# Fitting an antibody Fv to a helix and its neighbouring loops on an isomerase

A leucine on the face of a helix stood out at this site, offering a nonpolar patch beside glycine-containing loops with accessible backbone. The target was 5-carboxymethyl-2-hydroxymuconate delta-isomerase from Rhodobacterales, and the binder was an antibody Fv.

Target sequence: MPHFIVEYSADVTTHHDMKNLCQALFDSAKESGAFPDTNAIKVRATPATHWVLGHGDSGFVHVTIRLLAGRDSATQALVTQTALKTLKAHLPLVGSLSVDIKDINPATYAKHTR

Starting Fv: VH: DVQLQESGPGLVKPSQSLSLTCSVTGYSISNVTFWNWIRQFPGNKLEWMGYIFLDLPPSYNPSLKNRVSITRDTSKNQFFLKLNSVTAEDTARYYCTRRNGNIQYWGQGTLVTVSA VL: DIVMTQSQKFMSTSVGDRVSITCKASQNIYNNLAWYQQKPGQSPKLLIYSASYRFTGVPDRFTGSGSGTDFTLTINNMKSEDLADYFCQQLSKAPYTFGAGTKLELK

The predicted pose of the binder on its target:
Amino acid sequence: MPHFIVEYSADVTTHHDMKNLCQALFDSAKESGAFPDTNAIKVRATPATHWVLGHGDSGFVHVTIRLLAGRDSATQALVTQTALKTLKAHLPLVGSLSVDIKDINPATYAKHTR
Amino acid sequence: DVQLQESGPGLVKPSQSLSLTCSVTGYSISNVTFWNWIRQFPGNKLEWMGYIFLDLPPSYNPSLKNRVSITRDTSKNQFFLKLNSVTAEDTARYYCTRRNGNIQYWGQGTLVTVSA
Amino acid sequence: DIVMTQSQKFMSTSVGDRVSITCKASQNIYNNLAWYQQKPGQSPKLLIYSASYRFTGVPDRFTGSGSGTDFTLTINNMKSEDLADYFCQQLSKAPYTFGAGTKLELK
């Protein structure tokens, strides 16, 4: 059920293919072993049309990973480091790359799949 | 296929250090994964000893009372266990493992006997 | 440390039986439990990860169930090749502790 939510400054698309990035994030998450149901992985990318960045950054990409709680910090670091490695490989001209995890509470999560 | 193979001396004297090598083929130890040492005592009890992960400080089982160190050499695709001040209670079969998230792959294990 | 308890050290069984092996965690580990099979002279082999997912090549007669603190490995239609030691391991929080094991024996 993990959601990879990619937010980026719109200028990133001048030199980078965000559809290929989404596919690469999906593939690396699948290979990480951290998600037992790989069919539940969802990746999406949304441009920011307005942004302000600090000191000299040439655009940003930030990935928020929403996943059910229960993983220790070591496993969460495996997940974020896997995604960051993928961002570095696909986004060499982007000045700011970051990834974080925001746990989903299982007691309040609802899902339907047809 | 990925293979993990433990090697090192099978006999170590008390108070000395136990040193083991895990040689990895078919998979880079620079990948984002956990590289562990796990031992199995006579009587089958299993104990996780620690892991190394990327360039971060290793994580160790506190039960080993700072006697353990885990290091790696990425140029040789190997990682290592050192256990200091061994006693007969450290006699065990030592395994190296690779853990990708929740999936763990085991080497064959190597028996180390601590005896005078 | 999280203590993993396998309350039965030995279980006597017969070919064709349904066998249930239990593992209890001393605190909530969510679904972060693995089951291993070990035969004499061999390394442990992964059967079940994340409490209920069969590893590649594991026969479907092996099922894992449970979450939180109480977990069960079930063998339906037990076969002679299933005579082995079975261990659980929690992967929720370091140190990643194991149960003491359950040995399946023939009656």
């Amino acid at each position: 059920m993990p959601h990879f939510i990619v937010e980026y400054s719109a200028d990133v698309t001048t030199h980078h293919d965000m559809k290929n990035l989404c596919q690469a994030l999906f593939d690396s998450a699948k290979e990480s072993g951290a998600f037992p149901d790989t069919n539940a992985i969802k990746v999406r990318a949304t441009p920011a049309t307005h942004w302000v960045l600090g000191h000299g950054d040439s655009g940003f990409v930030h990935v928020t990973i929403r996943l059910l709680a229960g993983r220790d910090s070591a496993t969460q670091a495996l997940v974020t480091q896997t995604a960051l490695k993928t961002l570095k490989a696909h986004l060499p001209l982007v000045g700011s790359l970051s990834v974080d995890i925001k746990d989903i509470n299982p007691a309040t999560y609802a899902k339907h799949t047809r | 296929d990925v293979q993990l193979q433990e090697s090192g001396p099978g006999l170590v004297k008390p108070s000395q250090s136990l040193s083991l090598t895990c040689s990895v083929t078919g998979y880079s130890i620079s990948n984002v994964t956990f590289w562990n040492w796990i031992r199995q005592f006579p009587g089958n009890k299993l104990e996780w000893m620690g892991y190394i992960f990327l360039d971060l400080p290793p994580s160790y089982n506190p039960s080993l009372k700072n006697r353990v160190s885990i290091t790696r050499d990425t140029s040789k695709n190997q990682f290592f266990l050192k256990l200091n001040s061994v006693t007969a209670e450290d006699t065990a079969r030592y395994y190296c493992t690779r853990r990708n998230g929740n999936i763990q792959y085991w080497g064959q294990g190597t028996l180390v006997t601590v005896s005078a | 440390d999280i203590v993993m308890t396998q309350s039965q050290k030995f279980m006597s069984t017969s070919v064709g039986d349904r066998v249930s092996i239990t593992c209890k965690a001393s605190q909530n580990i969510y679904n972060n439990l693995a089951w291993y099979q070990q035969k004499p002279g061999q390394s442990p082999k992964l059967l079940i990860y994340s409490a209920s997912y069969r590893f590649t090549g594991v026969p479907d007669r092996f099922t894992g169930s449970g979450s939180g603190t109480d977990f069960t490995l079930t063998i339906n239609n037990m076969k002679s090749e299933d005579l082995a030691d079975y261990f659980c391991q929690q992967l929720s929080k370091a140190p990643y502790t194991f149960g003491a094991g359950t040995k399946l024996e023939l009656k």

All structures and binding outcomes here were computed, and none should be taken as an experimental finding. Numbering runs sequentially along each chain. Binder residues are marked heavy or light, and each mutant was built on the current lead, initially the starting Fv.

## Mutant 1

The predicted effect of heavy Y51L + heavy N102D + light Y30W on binding was neutral, so the lead stood. The shorter heavy L51 let go of target A74, while light W30 kept target G70 but lost A69. Heavy 102 only grazed target G33 either way. The lost contacts appeared dispensable.

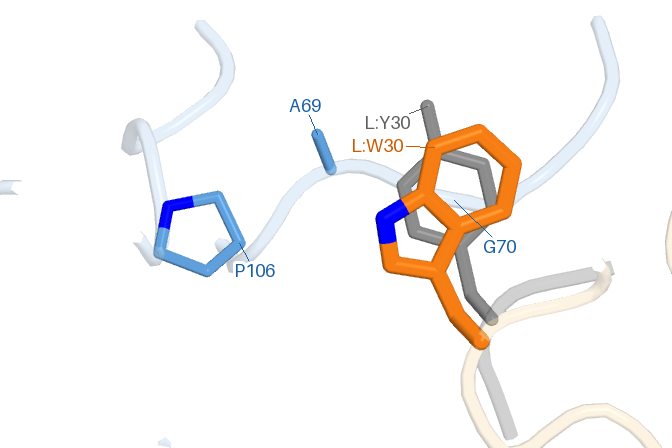
Light Y30W beside target A69, G70 and P106, with the old side chain gray, the new one orange and target residues blue. Only one of the repeated predictions is pictured each time, with dashes for its possible hydrogen bonds; only those that persist from model to model count as bonds in the text.

## Mutant 2

With heavy N31M + light N32K + light S50A, the Fv was expected to bind about as tightly, and none was kept. Light K32 traded a hydrogen bond to the target G70 backbone for packing on G70 and the like-charged R71. Light A50 still met target P36, and heavy 31 remained peripheral. New bonds from heavy N100 and N102 to the backbone of target E31 and G33 may have compensated.

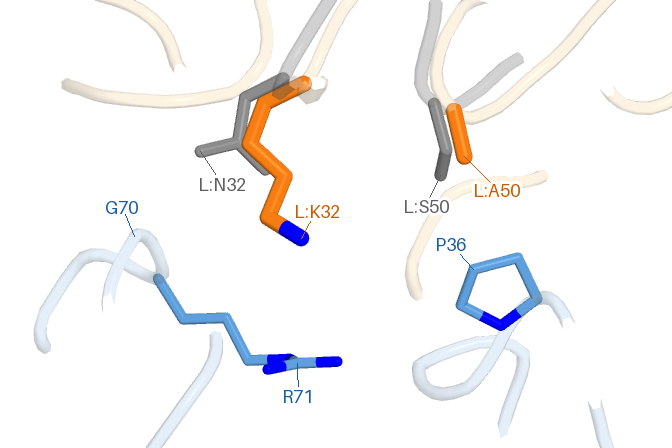
Light N32K + light S50A with target P36, G70 and R71.

## Mutant 3

Against the current lead, heavy V32G + light Y30M + light A94Y ranked far lower for predicted binding and was dropped. No reliable pose emerged. In CDR-H1, heavy V32 had covered target L78, Q81, T82 and K85, which glycine has no side chain to do. That was a plausible cause, though light 30 also lost its ring and light 94 gained bulk near target D72.

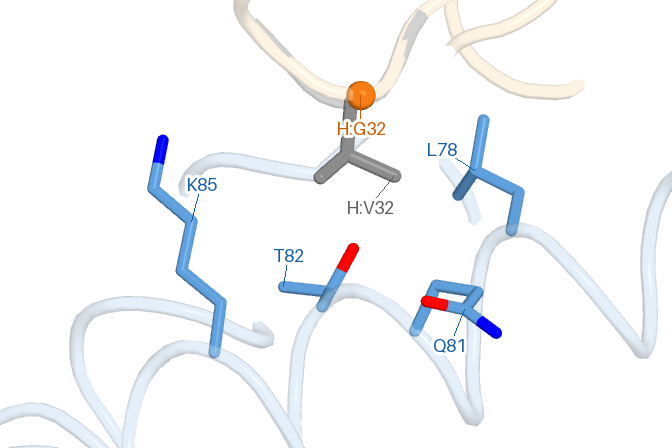
Heavy V32G, laid onto the earlier design's pose, with target L78, Q81, T82 and K85.

## Mutant 4

The modelled effect of heavy F34L + light S92D + light A94D on binding was negative, leaving the lead unchanged. Heavy F34 had lain across target A74, T75 and L78, whereas leucine scarcely reached A74. Both aspartates replaced residues near the acidic target D72, so lost packing and repulsion could each have contributed.

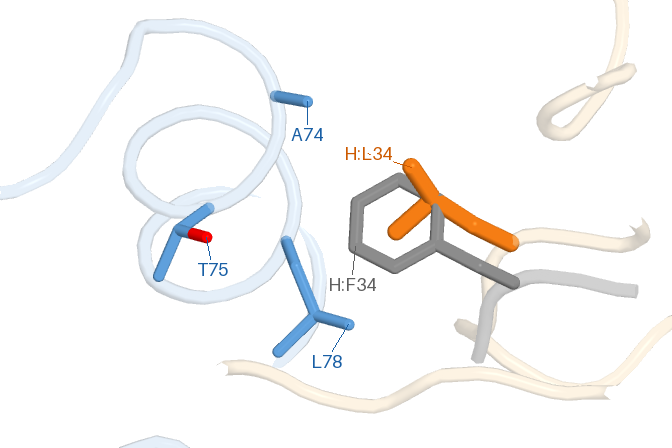
Heavy F34L with target A74, T75 and L78.

## Mutant 5

With heavy V32I + heavy G101R + heavy N102D, the Fv was expected to bind more tightly, and this became the current lead. Heavy I32 kept target L78, Q81 and K85 but left T82. In CDR-H3, heavy R101 hydrogen-bonded to the target G33 backbone, and the unchanged heavy N100 bonded to the target S32 backbone and packed on L78. Heavy D102 made no lasting contact. Firmer loop anchoring may have helped, but no replacement was tested alone.

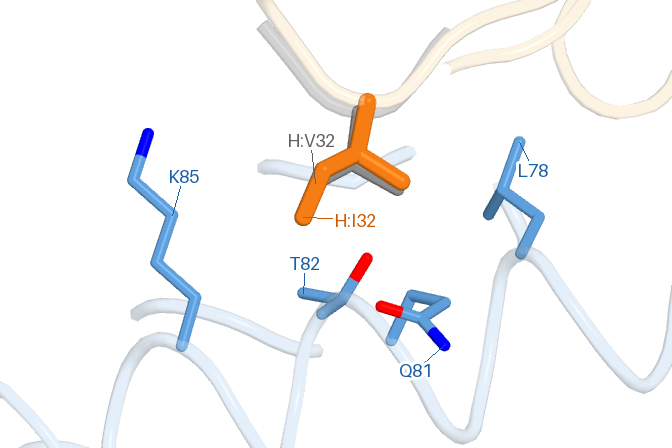
Heavy V32I with target L78, Q81, T82 and K85.

## Mutant 6

Compared with the current lead, heavy F53I + heavy N100L + light Y30M ranked far lower for predicted binding and was discarded. Its placement was uncertain. The replacements removed the heavy F53 ring from target A77 and L78, the heavy N100 amide from the target S32 backbone, and the light Y30 ring from target A69, G70 and P106. Any of these could have mattered.

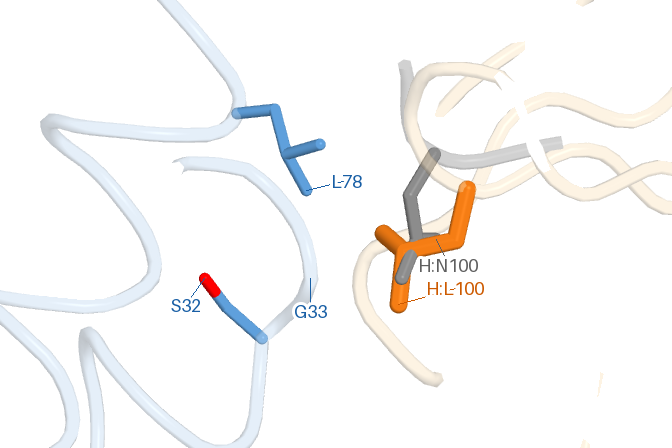
Heavy N100L with target S32, G33 and L78.

## Mutant 7

The computed effect of heavy F53L + heavy N100G + heavy R101D on binding was strongly negative, and the lead stayed. Again the model found no dependable pose. Besides losing the heavy F53 ring, this mutant gave up the side chains that bonded to target S32 and G33, probably weakening its hold on helix and loop together.

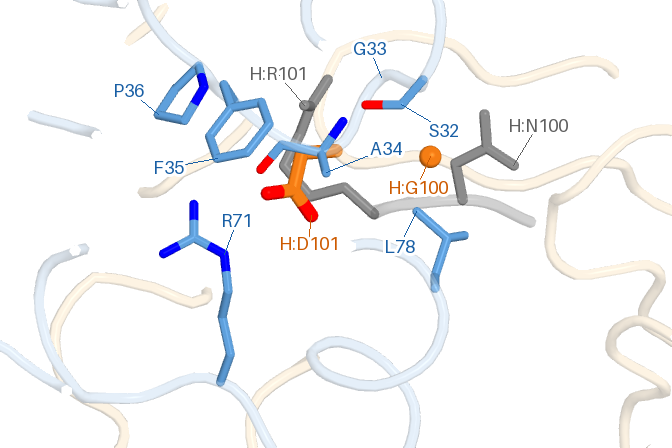
Heavy R101D + heavy N100G with target S32 through P36, R71 and L78.

## Mutant 8

With heavy Y51F + heavy R101Y + light S92K, the Fv was expected to bind about as tightly, so the lead was retained. Heavy F51 met target A74 without needing the hydroxyl. Heavy Y101 exchanged the target G33 bond for one to R71 and packed on A34, T75 and V79. Light K92 made a backbone bond with target D72, and heavy D102 paired with target R71. Lost packing on target L78, P36 and D37 perhaps offset these gains.

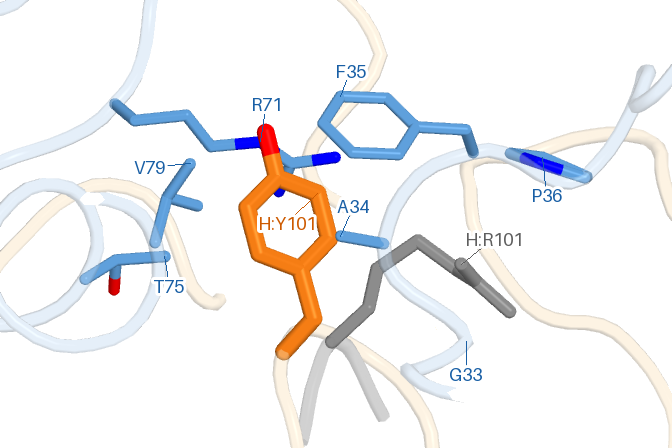
Heavy R101Y with target G33 through P36, R71, T75 and V79.

## Mutant 9

Set against the current lead, heavy F53T + light K93R ranked far lower for predicted binding and was rejected. Where the CDR-H2 phenylalanine had covered target A77 and L78, threonine merely brushed L78. Heavy L54 also lost target Q81, and heavy N100 lost L78. Since light 93 stayed basic and marginal, the missing ring was the likelier cause.

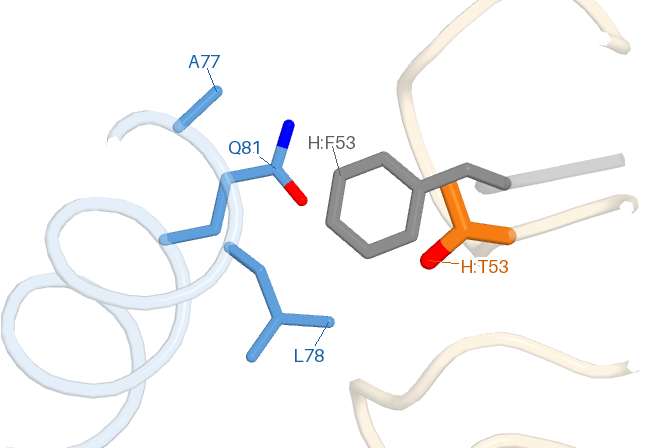
Heavy F53T with target A77, L78 and Q81.

## Mutant 10

The predicted effect of light S92G + light Y96W on binding was negative, and neither was kept. In CDR-L3, light W96 preserved the hydrogen bond to target D72 but lost the tyrosine's packing there. Light G92 withdrew from target G70 and R71, and heavy F34 lost target T75. The larger ring may have fitted poorly, or glycine may have loosened the loop.

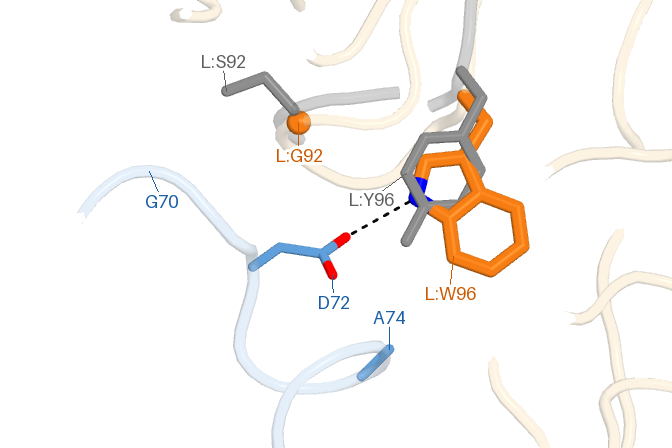
Light Y96W + light S92G with target G70, D72 and A74.

## Mutant 11

With heavy L56F + light S50L, the Fv was expected to bind more tightly, and the pair was carried forward. Heavy F56 just reached target Q81, which leucine had not. In CDR-L2, light L50 offered target P36 more nonpolar surface than serine had. The gain may have been partly indirect, since heavy R101 settled against target A34 and F35 and heavy D102 formed a salt bridge with target R71.

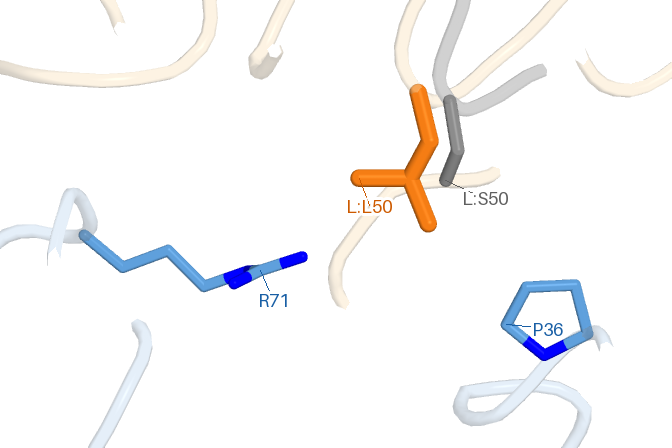
Light S50L with target P36 and R71.

## Mutant 12

Relative to the current lead, heavy R99Y + heavy N100T ranked far lower for predicted binding and was set aside. No trustworthy pose remained. Threonine was possibly too short to reproduce the heavy N100 bond to the target S32 backbone. Heavy R99 had only skimmed target T75 and L78, but a tyrosine there could have reshaped CDR-H3.

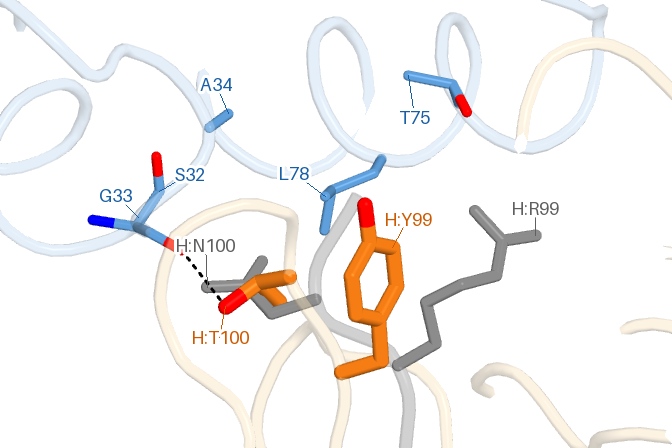
Heavy N100T + heavy R99Y with target S32, G33, A34, T75 and L78.

## Mutant 13

The modelled effect of heavy N100Q + heavy R101G on binding was positive, making this the current lead. The longer amide of heavy Q100 kept the target S32 bond and added packing there. Restoring glycine at heavy 101 sacrificed the arginine's contacts but removed a positive charge beside target R71. The loops apparently drew closer, as heavy G101 and D102 bonded backbone to backbone with target S32 and G33, respectively. Heavy F53 and F56 also packed on target Q81, although light S92 lost its bonds to target G70 and D72.

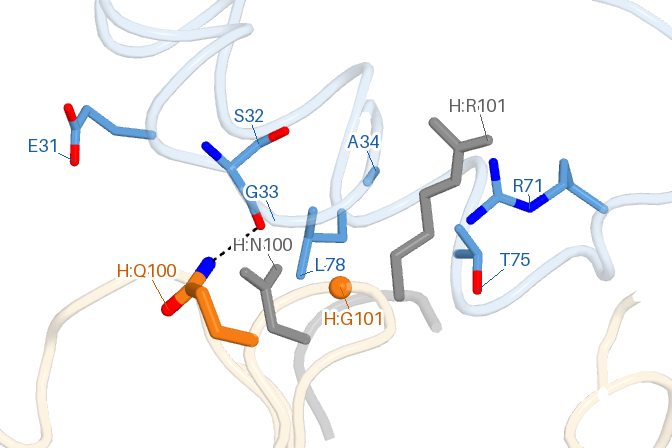
Heavy R101G + heavy N100Q with target E31 through A34, R71, T75 and L78.

## Mutant 14

With heavy I103H + light Y53F, the Fv was expected to bind about as tightly, and the lead held. Light F53 rested on target P36 as tyrosine had, suggesting that the hydroxyl added little. Heavy 103 stayed at the fringe of target G33.

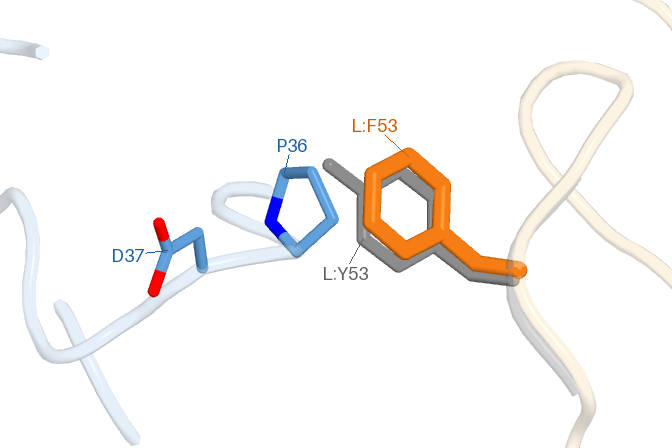
Light Y53F with target P36 and D37.

## Mutant 15

Against the current lead, heavy I32Q + heavy D102I ranked far lower for predicted binding and was dropped. The pose could not be trusted. A polar amide replaced the isoleucine on target L78, and heavy 102 lost the carboxylate that paired with target R71. Their shares could not be separated.

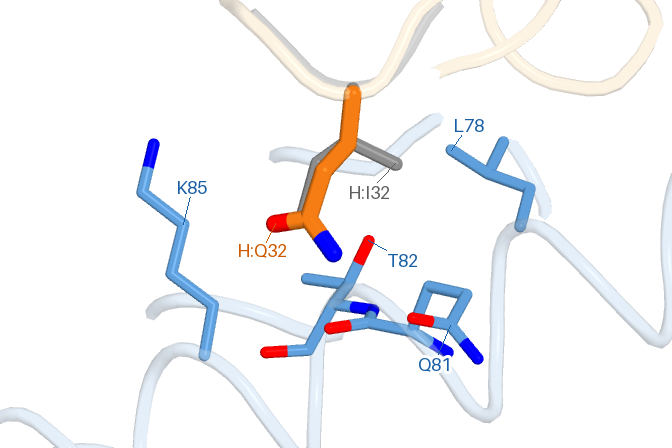
Heavy I32Q with target L78, Q81, T82 and K85.

## Mutant 16

The computed effect of heavy I32L + light S92V on binding was negative, so neither was adopted. Heavy L32 kept target Q81 and K85 and gained T82, but lost L78, which both valine and isoleucine had reached. Light V92 made only glancing contacts, pointing tentatively to side-chain shape at heavy 32.

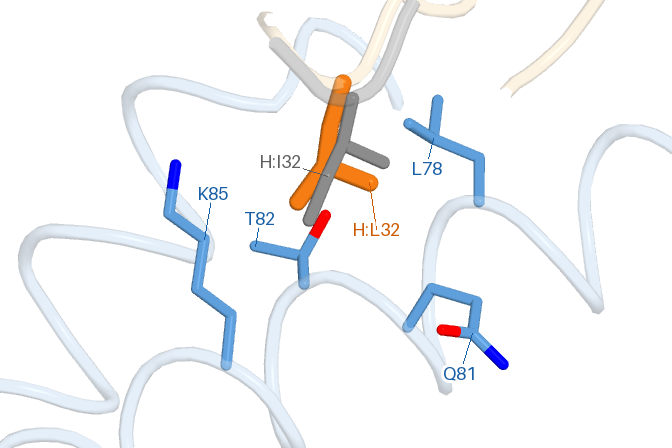
Heavy I32L with target L78, Q81, T82 and K85.

## The final design

Mutant 13 was the best overall, with far better predicted binding than the start and a confidently modelled interface. It carried heavy V32I + heavy L56F + heavy N100Q + heavy N102D + light S50L.

Final Fv: VH: DVQLQESGPGLVKPSQSLSLTCSVTGYSISNITFWNWIRQFPGNKLEWMGYIFLDFPPSYNPSLKNRVSITRDTSKNQFFLKLNSVTAEDTARYYCTRRQGDIQYWGQGTLVTVSA VL: DIVMTQSQKFMSTSVGDRVSITCKASQNIYNNLAWYQQKPGQSPKLLIYLASYRFTGVPDRFTGSGSGTDFTLTINNMKSEDLADYFCQQLSKAPYTFGAGTKLELK

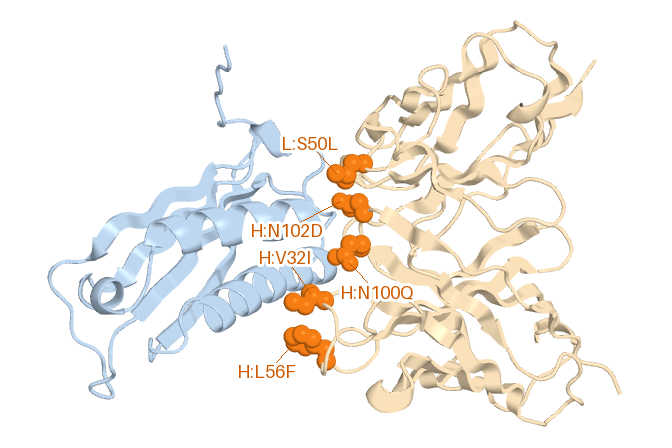
The final complex, with the target pale blue, the binder pale orange and side chains that differ from the start as orange spheres.

## What this target wants

The predictions favored nonpolar cover over the target helix around L78: a beta-branched isoleucine or valine at heavy 32, phenylalanines at heavy 34 and 53, and heavy L54 and F56 against target Q81. Along target S32 and G33, they favored an amide at heavy 100, then glycine, then an aspartate able to pair with target R71. Target P36 suited light Y49, L50 and an aromatic at light 53, while light N32 and Y96 supplied hydrogen bonds to target G70 and D72.

Most replacements came in groups, so the cautions remain inferences. The predictions argued against shrinking heavy F34 or F53, placing glycine, glutamine or leucine at heavy 32, removing the amide at heavy 100, and putting acids or a bulkier ring near target D72.